The target is a secreted protein from Streptomycetaceae.

Target sequence: MRRTERTLAVTALTACALIGVATGPAAASGDVLLPHPGPEGLVWVEEWTGDGGVASGGAWEKLPTVLTVACEGGGDVRVTMSQESEVAAFTVDCPAGEAAVGSVTMDPGVVRSGSFVIGVDASADTIRWALTVTQPES

Starting minibinder sequence: PGPIPVEFEGEYLELPFVVDGENLLVVLEKSMSLQEAKRLFEVVRREFKKMPEYAGKNVRLLFRKQ

The two are predicted to dock like this:
Amino acid sequence: MRRTERTLAVTALTACALIGVATGPAAASGDVLLPHPGPEGLVWVEEWTGDGGVASGGAWEKLPTVLTVACEGGGDVRVTMSQESEVAAFTVDCPAGEAAVGSVTMDPGVVRSGSFVIGVDASADTIRWALTVTQPES
Amino acid sequence: PGPIPVEFEGEYLELPFVVDGENLLVVLEKSMSLQEAKRLFEVVRREFKKMPEYAGKNVRLLFRKQ
């Protein structure tokens, strides 16, 4: 029910794999907007509401980077990813009645090896969002 | 697990965290700029590396933006 039981959770709720620039409705389950990205994921923010951000490490410059955000609640979110400077920015519209998903794929070298920080500015403090960062191989 | 103590920009903080597999999740309700959060992240990551039970895990810092 609540994600506070994550310490034992191997259980990811179902969702279609999401990739590309934008599009695709996410399932309207109350707790999970994006599935766990698997072992190749650098970041999974399962749920946040309103403005927020995440700092993480583990990026490798020889791989592409996929940053995906899902949101709902009426409004929009503006997403930025930065290291020394901003490397990506995009907006996802967040419908009131269903979740929406947006993503950006960055070529190898755009994200340098090491740490990064992602900011999410929500147009309203009632907007729910989830976020993943992955670096797929092959 | 208990909070991790850190010294950040002259202040002593005790930050709660959750272990999620290979990840250490630190969630802060504090508003921070992106640059401040990046600086705190490096401090927190360094402190976890000193603790053998956590040194091999990945730190994620979630925060209120602003």

None of these binders was made or tested; their structures and binding effects are all predictions.

What do L61Y and F63Y do together? In the binder's fifth strand, Leu61 and Phe63 form backbone hydrogen bonds with target Ala55 and Gly53, respectively, and Phe63 rests against target Gly53, Val54 and Val117.

Result: Predicted affinity is much lower, so the starting sequence remains the working design. The variant has no reliable modelled placement. Extra bulk at 61 or a hydroxyl at 63 may disturb the pairing between binder and target strands.

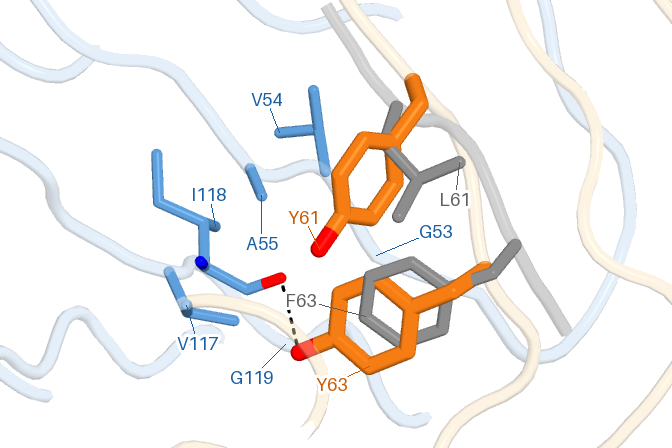
L61Y and F63Y near target Gly53, Val54, Ala55 and Val117, with old side chains gray, new ones orange and target residues blue. In every panel, a dashed line is a polar contact in that particular model; the description keeps to bonds found in a majority of the models.

How does V27W fare? Val27, in the binder's fourth strand, lies against target Trp48.

Result: The calculation strongly disfavors it. The new tryptophan touches target Ala15 instead of Trp48, and binder Arg60 loses contact with target Val43. The large ring probably cannot fit where valine sat.

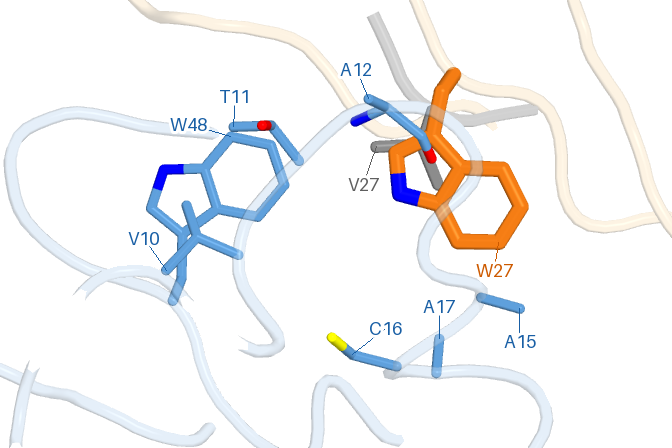
V27W near target Ala15 and Trp48, with the old binder laid onto the new pose.

What follows from pairing L34M with F63R? Leu34, in the binder's first helix, touches target Val117, as does binder Phe63 from its place beside target Gly53 and Val54.

Result: Predicted affinity is far lower, and no dependable binding pose emerges. Putting a charge in the largely nonpolar setting of position 63 is a plausible cause, though the methionine may contribute.

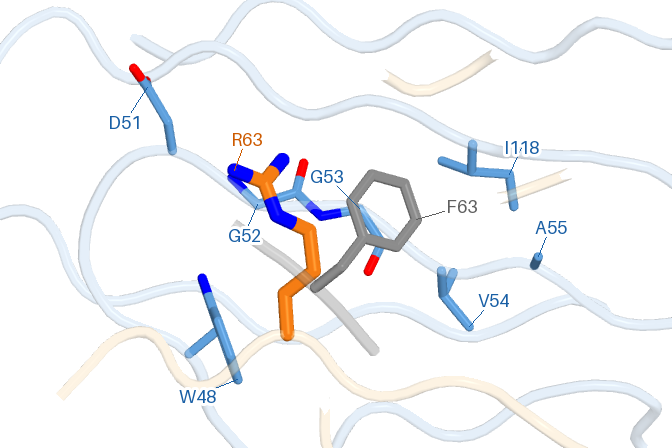
F63R near target Gly53, Val54 and Ala55, with the variant laid onto the earlier design's pose.

What happens with F41R and R64K? Phe41, on the binder's helix, contacts target Ala55, Ser56 and Ser115. Binder Arg64 leans on target Trp48 and hydrogen-bonds to the backbone of Thr49 and Asp51.

Result: The pair is favored by the calculation and enters the working design. Arg41 still meets target Ala55 and Ser56, while Lys64 only grazes the target. Binder Asn58 gains hydrogen bonds to target Ser56 and the Gly57 backbone, although binder Glu42, Leu62 and Phe63 lose their respective contacts with target Ser115, Val54 and Val117. The new bonds may outweigh those losses.

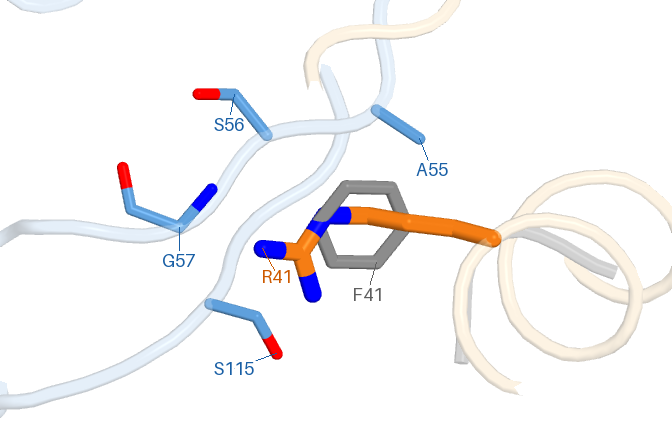
F41R beside target Ala55, Ser56, Gly57 and Ser115.

What does K64R do alone? It restores arginine where binder Lys64 lightly brushes target Trp48, Asp51 and Gly52.

Result: Predicted affinity is about the same, and Lys64 stays. Arginine regains its contact with target Trp48 and its bond to the Thr49 backbone without evident benefit. This suggests that F41R accounts for the preceding gain.

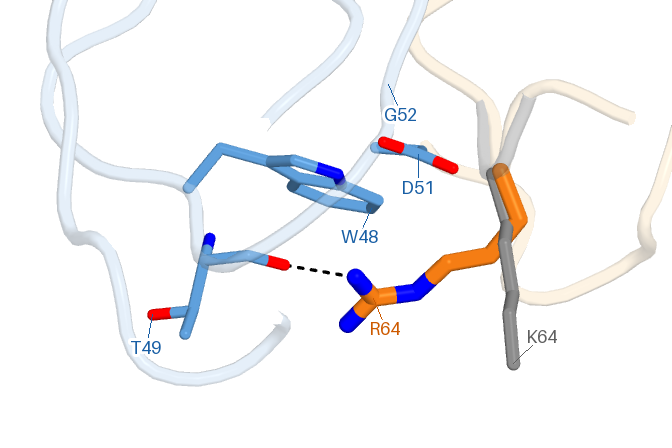
K64R beside target Trp48, Thr49, Asp51 and Gly52.

What is the effect of F63Q? Binder Phe63 now lies over target Gly53 and Val54, with its backbone bonded to Gly53.

Result: This mutation is heavily disfavored by the calculation, which cannot place the binder with confidence. Glutamine could in principle make the same backbone bond, so the likely trouble is a polar side chain on a patch that suits a nonpolar one.

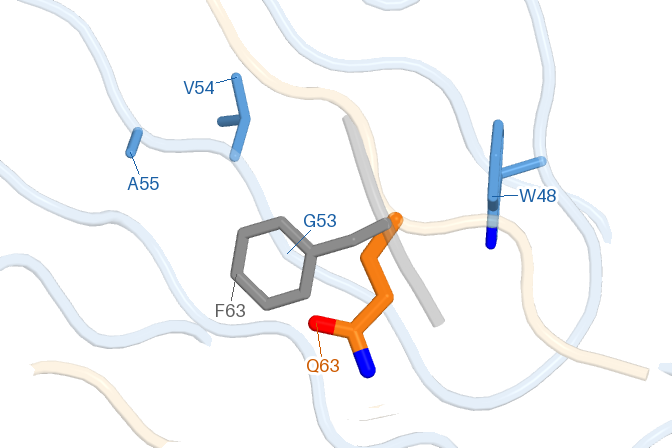
F63Q near target Trp48, Gly53, Val54 and Ala55.

How do V27T and F63V compare with the working design? Binder Val27 contacts target Trp48, and binder Phe63 covers target Gly53 and Val54.

Result: Predicted affinity is higher, and both mutations are carried forward. Thr27 keeps the contact with target Trp48, Val63 still touches and bonds to target Gly53, and binder Leu34 now reaches target Ile118. Threonine is close to valine in shape, while valine at 63 is nonpolar and well suited to a strand. These features may permit a closer fit, but neither mutation can be credited separately.

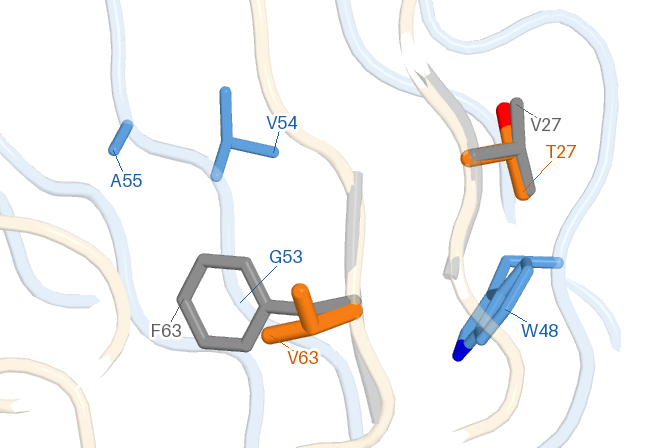
V27T and F63V near target Trp48, Gly53, Val54 and Ala55.

What comes of L61V with K65R? Binder Leu61 pairs its backbone with target Ala55. Binder Lys65, just past the fifth strand, sits against target Asp51, Gly52, Gly119 and Asp121, forming a salt bridge with Asp121.

Result: The calculation disfavors this variant by a wide margin. The backbone bond and the salt bridge both survive, so the contacts do not explain the size of the drop.

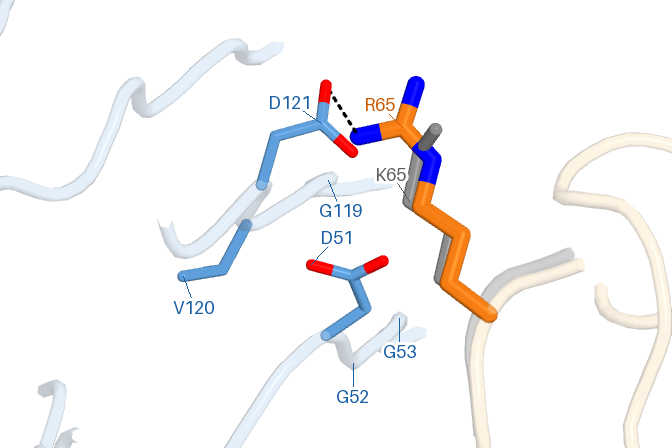
K65R among target Asp51, Gly52, Gly119 and Asp121.

What about R41Y and N58Q? Binder Arg41 touches target Ala55 and Ser56, and Asn58, in the binder's fifth strand, hydrogen-bonds to target Ser56 and the Gly57 backbone.

Result: Predicted affinity is lower. Tyr41 keeps arginine's contacts, reaches target Ser115 and bonds to the Gly57 backbone, and binder Arg60 and Leu61 also gain contacts. Gln58, however, loses both hydrogen bonds and rests on target Gly58. The longer amide may be poorly placed for those bonds, though either mutation could be responsible.

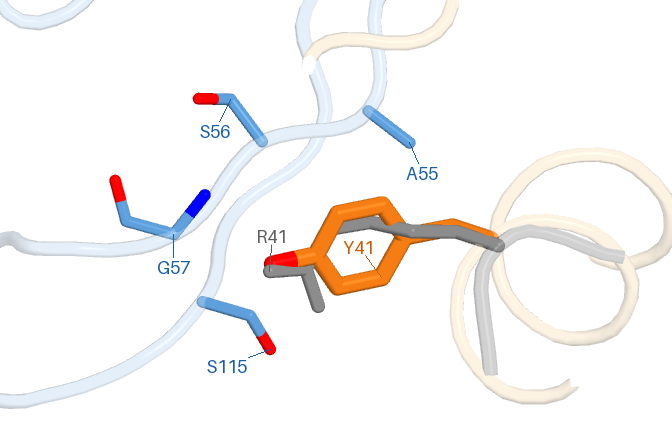
R41Y beside target Ala55, Ser56, Gly57 and Ser115.

How does K64R behave with binder Thr27 and Val63 in place? Here binder Lys64 rests against target Trp48.

Result: The calculation shows no real preference, and lysine is retained. Arginine keeps that contact and again bonds to the backbone of target Thr49, perhaps gaining little over a bond to water.

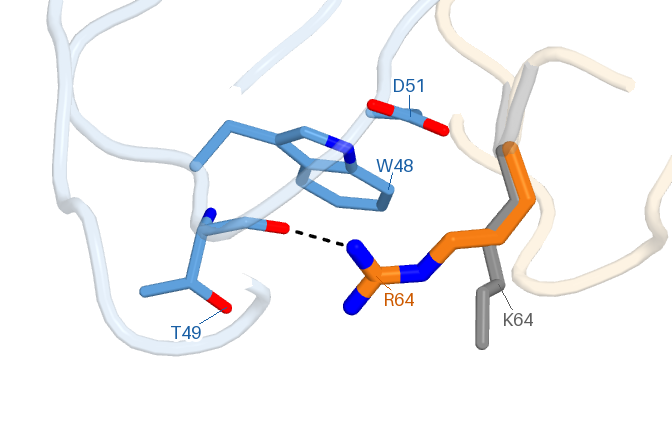
K64R near target Trp48, Thr49 and Asp51.

What does D20E change? Asp20, in the binder's third strand, touches target His36 and hydrogen-bonds to it.

Result: Predicted affinity is essentially unchanged, so Asp20 remains. Glutamate keeps the negative charge but only skims the histidine, suggesting that this hydrogen bond contributes little.

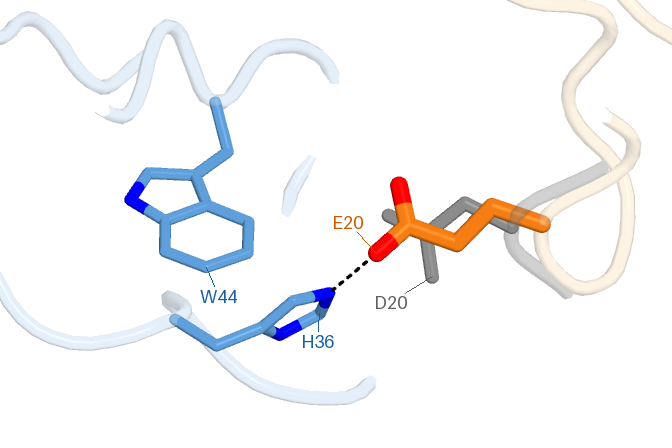
D20E near target His36 and Trp44.

How does the combination of R41N and L61P fare? Binder Arg41 lies against target Ala55 and Ser56, and binder Leu61 shares a backbone hydrogen bond with that same alanine.

Result: It is strongly disfavored by the calculation, leaving no trustworthy pose. Proline lacks a backbone amide hydrogen and fits poorly in strands, so it probably disrupts the pairing. The shorter side chain at 41 may add to the loss.

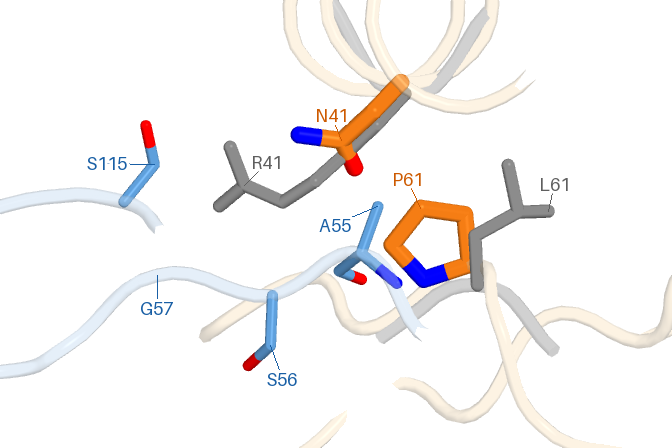
R41N and L61P near target Ala55 and Ser56, with the variant laid onto the earlier design's pose.

What does L61E do by itself? Binder Leu61 meets the target through its backbone bond to Ala55.

Result: Predicted affinity is much lower, and the binder's placement becomes uncertain. The side chain evidently matters even though the contact is through the backbone. Leucine may steady the strand against the binder's own nonpolar core, a job that charged glutamate would do poorly.

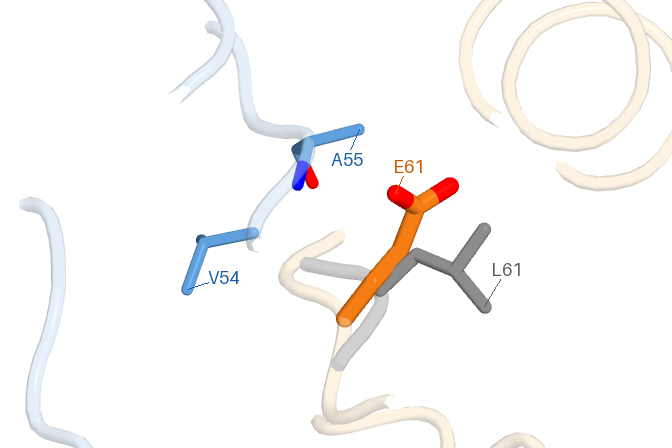
L61E near target Val54 and Ala55, with the variant laid onto the earlier design's pose.

What happens when R41S accompanies L62Y? Binder Arg41 contacts target Ala55 and Ser56, while binder Leu62 nestles against target Val45 and Trp48.

Result: The calculation sharply disfavors the pair. Ser41 hardly reaches target Ala55. Tyr62 touches target Val45 and Val54 and bonds to the Trp44 backbone, but leaves Trp48. Binder Asp20 and Thr27 lose target His36 and Trp48, respectively, while binder Gln35 and Lys38 pick up target Gln83. The binder appears to shift, perhaps through added bulk at 62, lost reach at 41, or both.

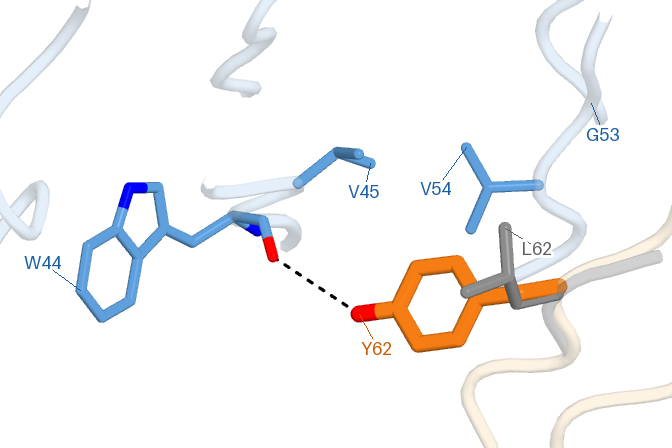
L62Y near target Trp44, Val45 and Val54, with the old binder laid onto the new pose.

What do D20H and K65R do together? Binder Asp20 hydrogen-bonds to target His36, and binder Lys65 forms the salt bridge with target Asp121.

Result: The variant has far lower predicted affinity. His20 makes no lasting contact with the target, while Arg65 keeps the salt bridge. Both variants containing K65R fare badly, so arginine's broader tip may suit this site less well, but each also carries a second mutation.

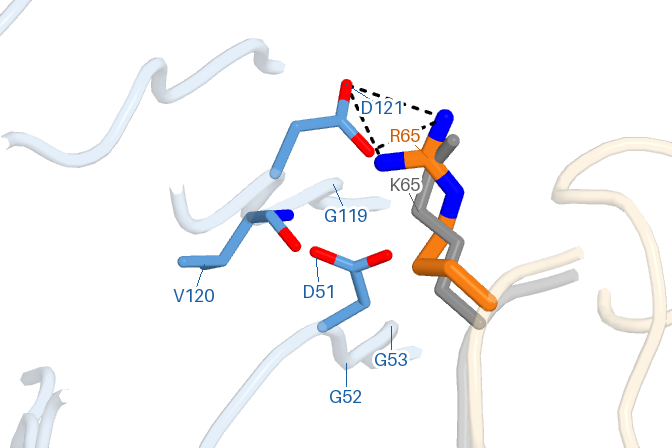
K65R beside target Asp51, Gly52, Gly119 and Asp121.

What is the effect of R60S? Arg60, in the binder's fifth strand, hydrogen-bonds to the backbone of target Leu42 and Trp44 and touches Val43.

Result: The calculation favors serine, which joins the working design. Ser60 bonds to target Ser56, and binder Leu34 gains contact with target Gly53. Binder Asn58 adds a bond to the backbone of target Leu42 while losing some contact with Gly57. A small polar side chain may let neighboring residues settle more comfortably against the target.

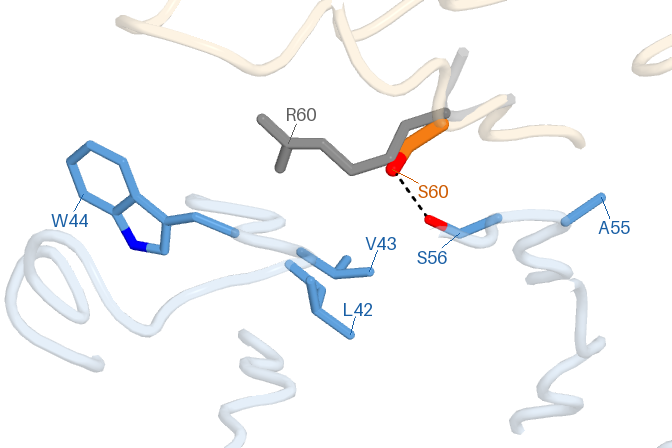
R60S among target Leu42, Val43, Trp44 and Ser56.

How do A37R and S60Y fare? Ala37, on the binder's helix, is in slight contact with target Ala55, and binder Ser60 bonds to target Ser56.

Result: Predicted affinity is much lower, with no convincing arrangement of the complex. Both mutations replace small side chains with large ones, so crowding at either position is a plausible cause.

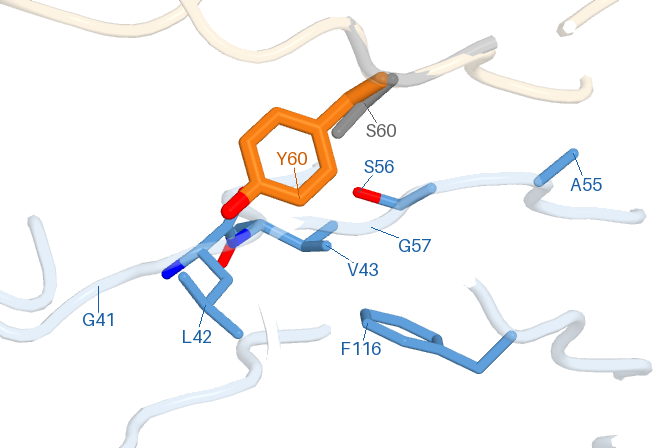
S60Y near target Leu42, Val43 and Ser56, with the variant laid onto the earlier design's pose.

What does E29M do? Glu29, in a binder loop, lies against target Trp48.

Result: Predicted affinity stays about level, and Glu29 is kept. Methionine touches the same tryptophan, and binder Asn58 regains closer contact with target Gly57. Either side chain can probably offer the ring a similar stretch of carbon atoms.

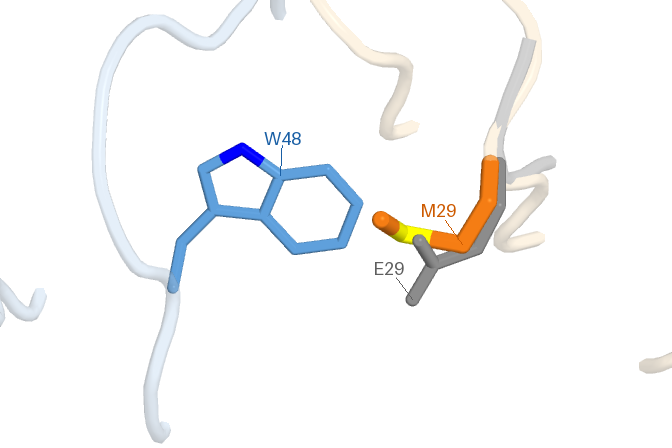
E29M beside target Trp48.

Which design comes out best overall? It carries V27T, F41R, R60S, F63V and R64K, and its predicted affinity is far higher than that of the start, with a confidently modelled interface.

Final sequence: PGPIPVEFEGEYLELPFVVDGENLLVTLEKSMSLQEAKRLREVVRREFKKMPEYAGKNVSLLVKKQ

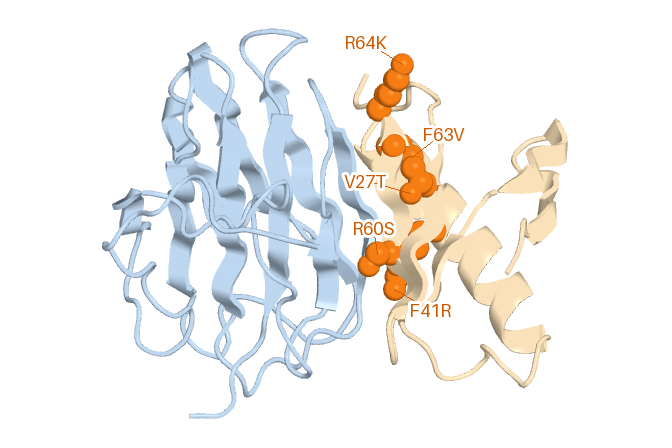
The final complex, with the target pale blue, the binder pale orange and side chains that differ from the start shown as orange spheres.

What does this target want from a binder? The predictions favor a strand whose backbone pairs with target Ala55 and Gly53 through binder positions 61 and 63. Leucine is preferred at 61, where every variant with a replacement is strongly disfavored, although only glutamate is examined alone. Position 63 appears to need a nonpolar side chain, and compact valine suffices. Between them, binder Leu62 covers target Val45 and Trp48, and a small branched residue at binder position 27 also meets that tryptophan.

Around this strand, the favored design uses short polar side chains, Asn58 and Ser60, to bond with target Ser56. Its helix lays Arg41 across target Ala55 and Ser56, and Leu34 against target Gly53 and Val117 through Gly119. Binder Lys65 supplies the salt bridge to target Asp121. There is more freedom at binder positions 20, 29 and 64, where glutamate, methionine and arginine, respectively, leave predicted affinity about the same.

The predictions argue most directly against tryptophan at binder position 27, glutamate at 61 and glutamine at 63. Evidence from paired mutations also counsels caution with proline at 61, short side chains at 41, arginine at 65, and added bulk at 37, 62 or in place of Ser60.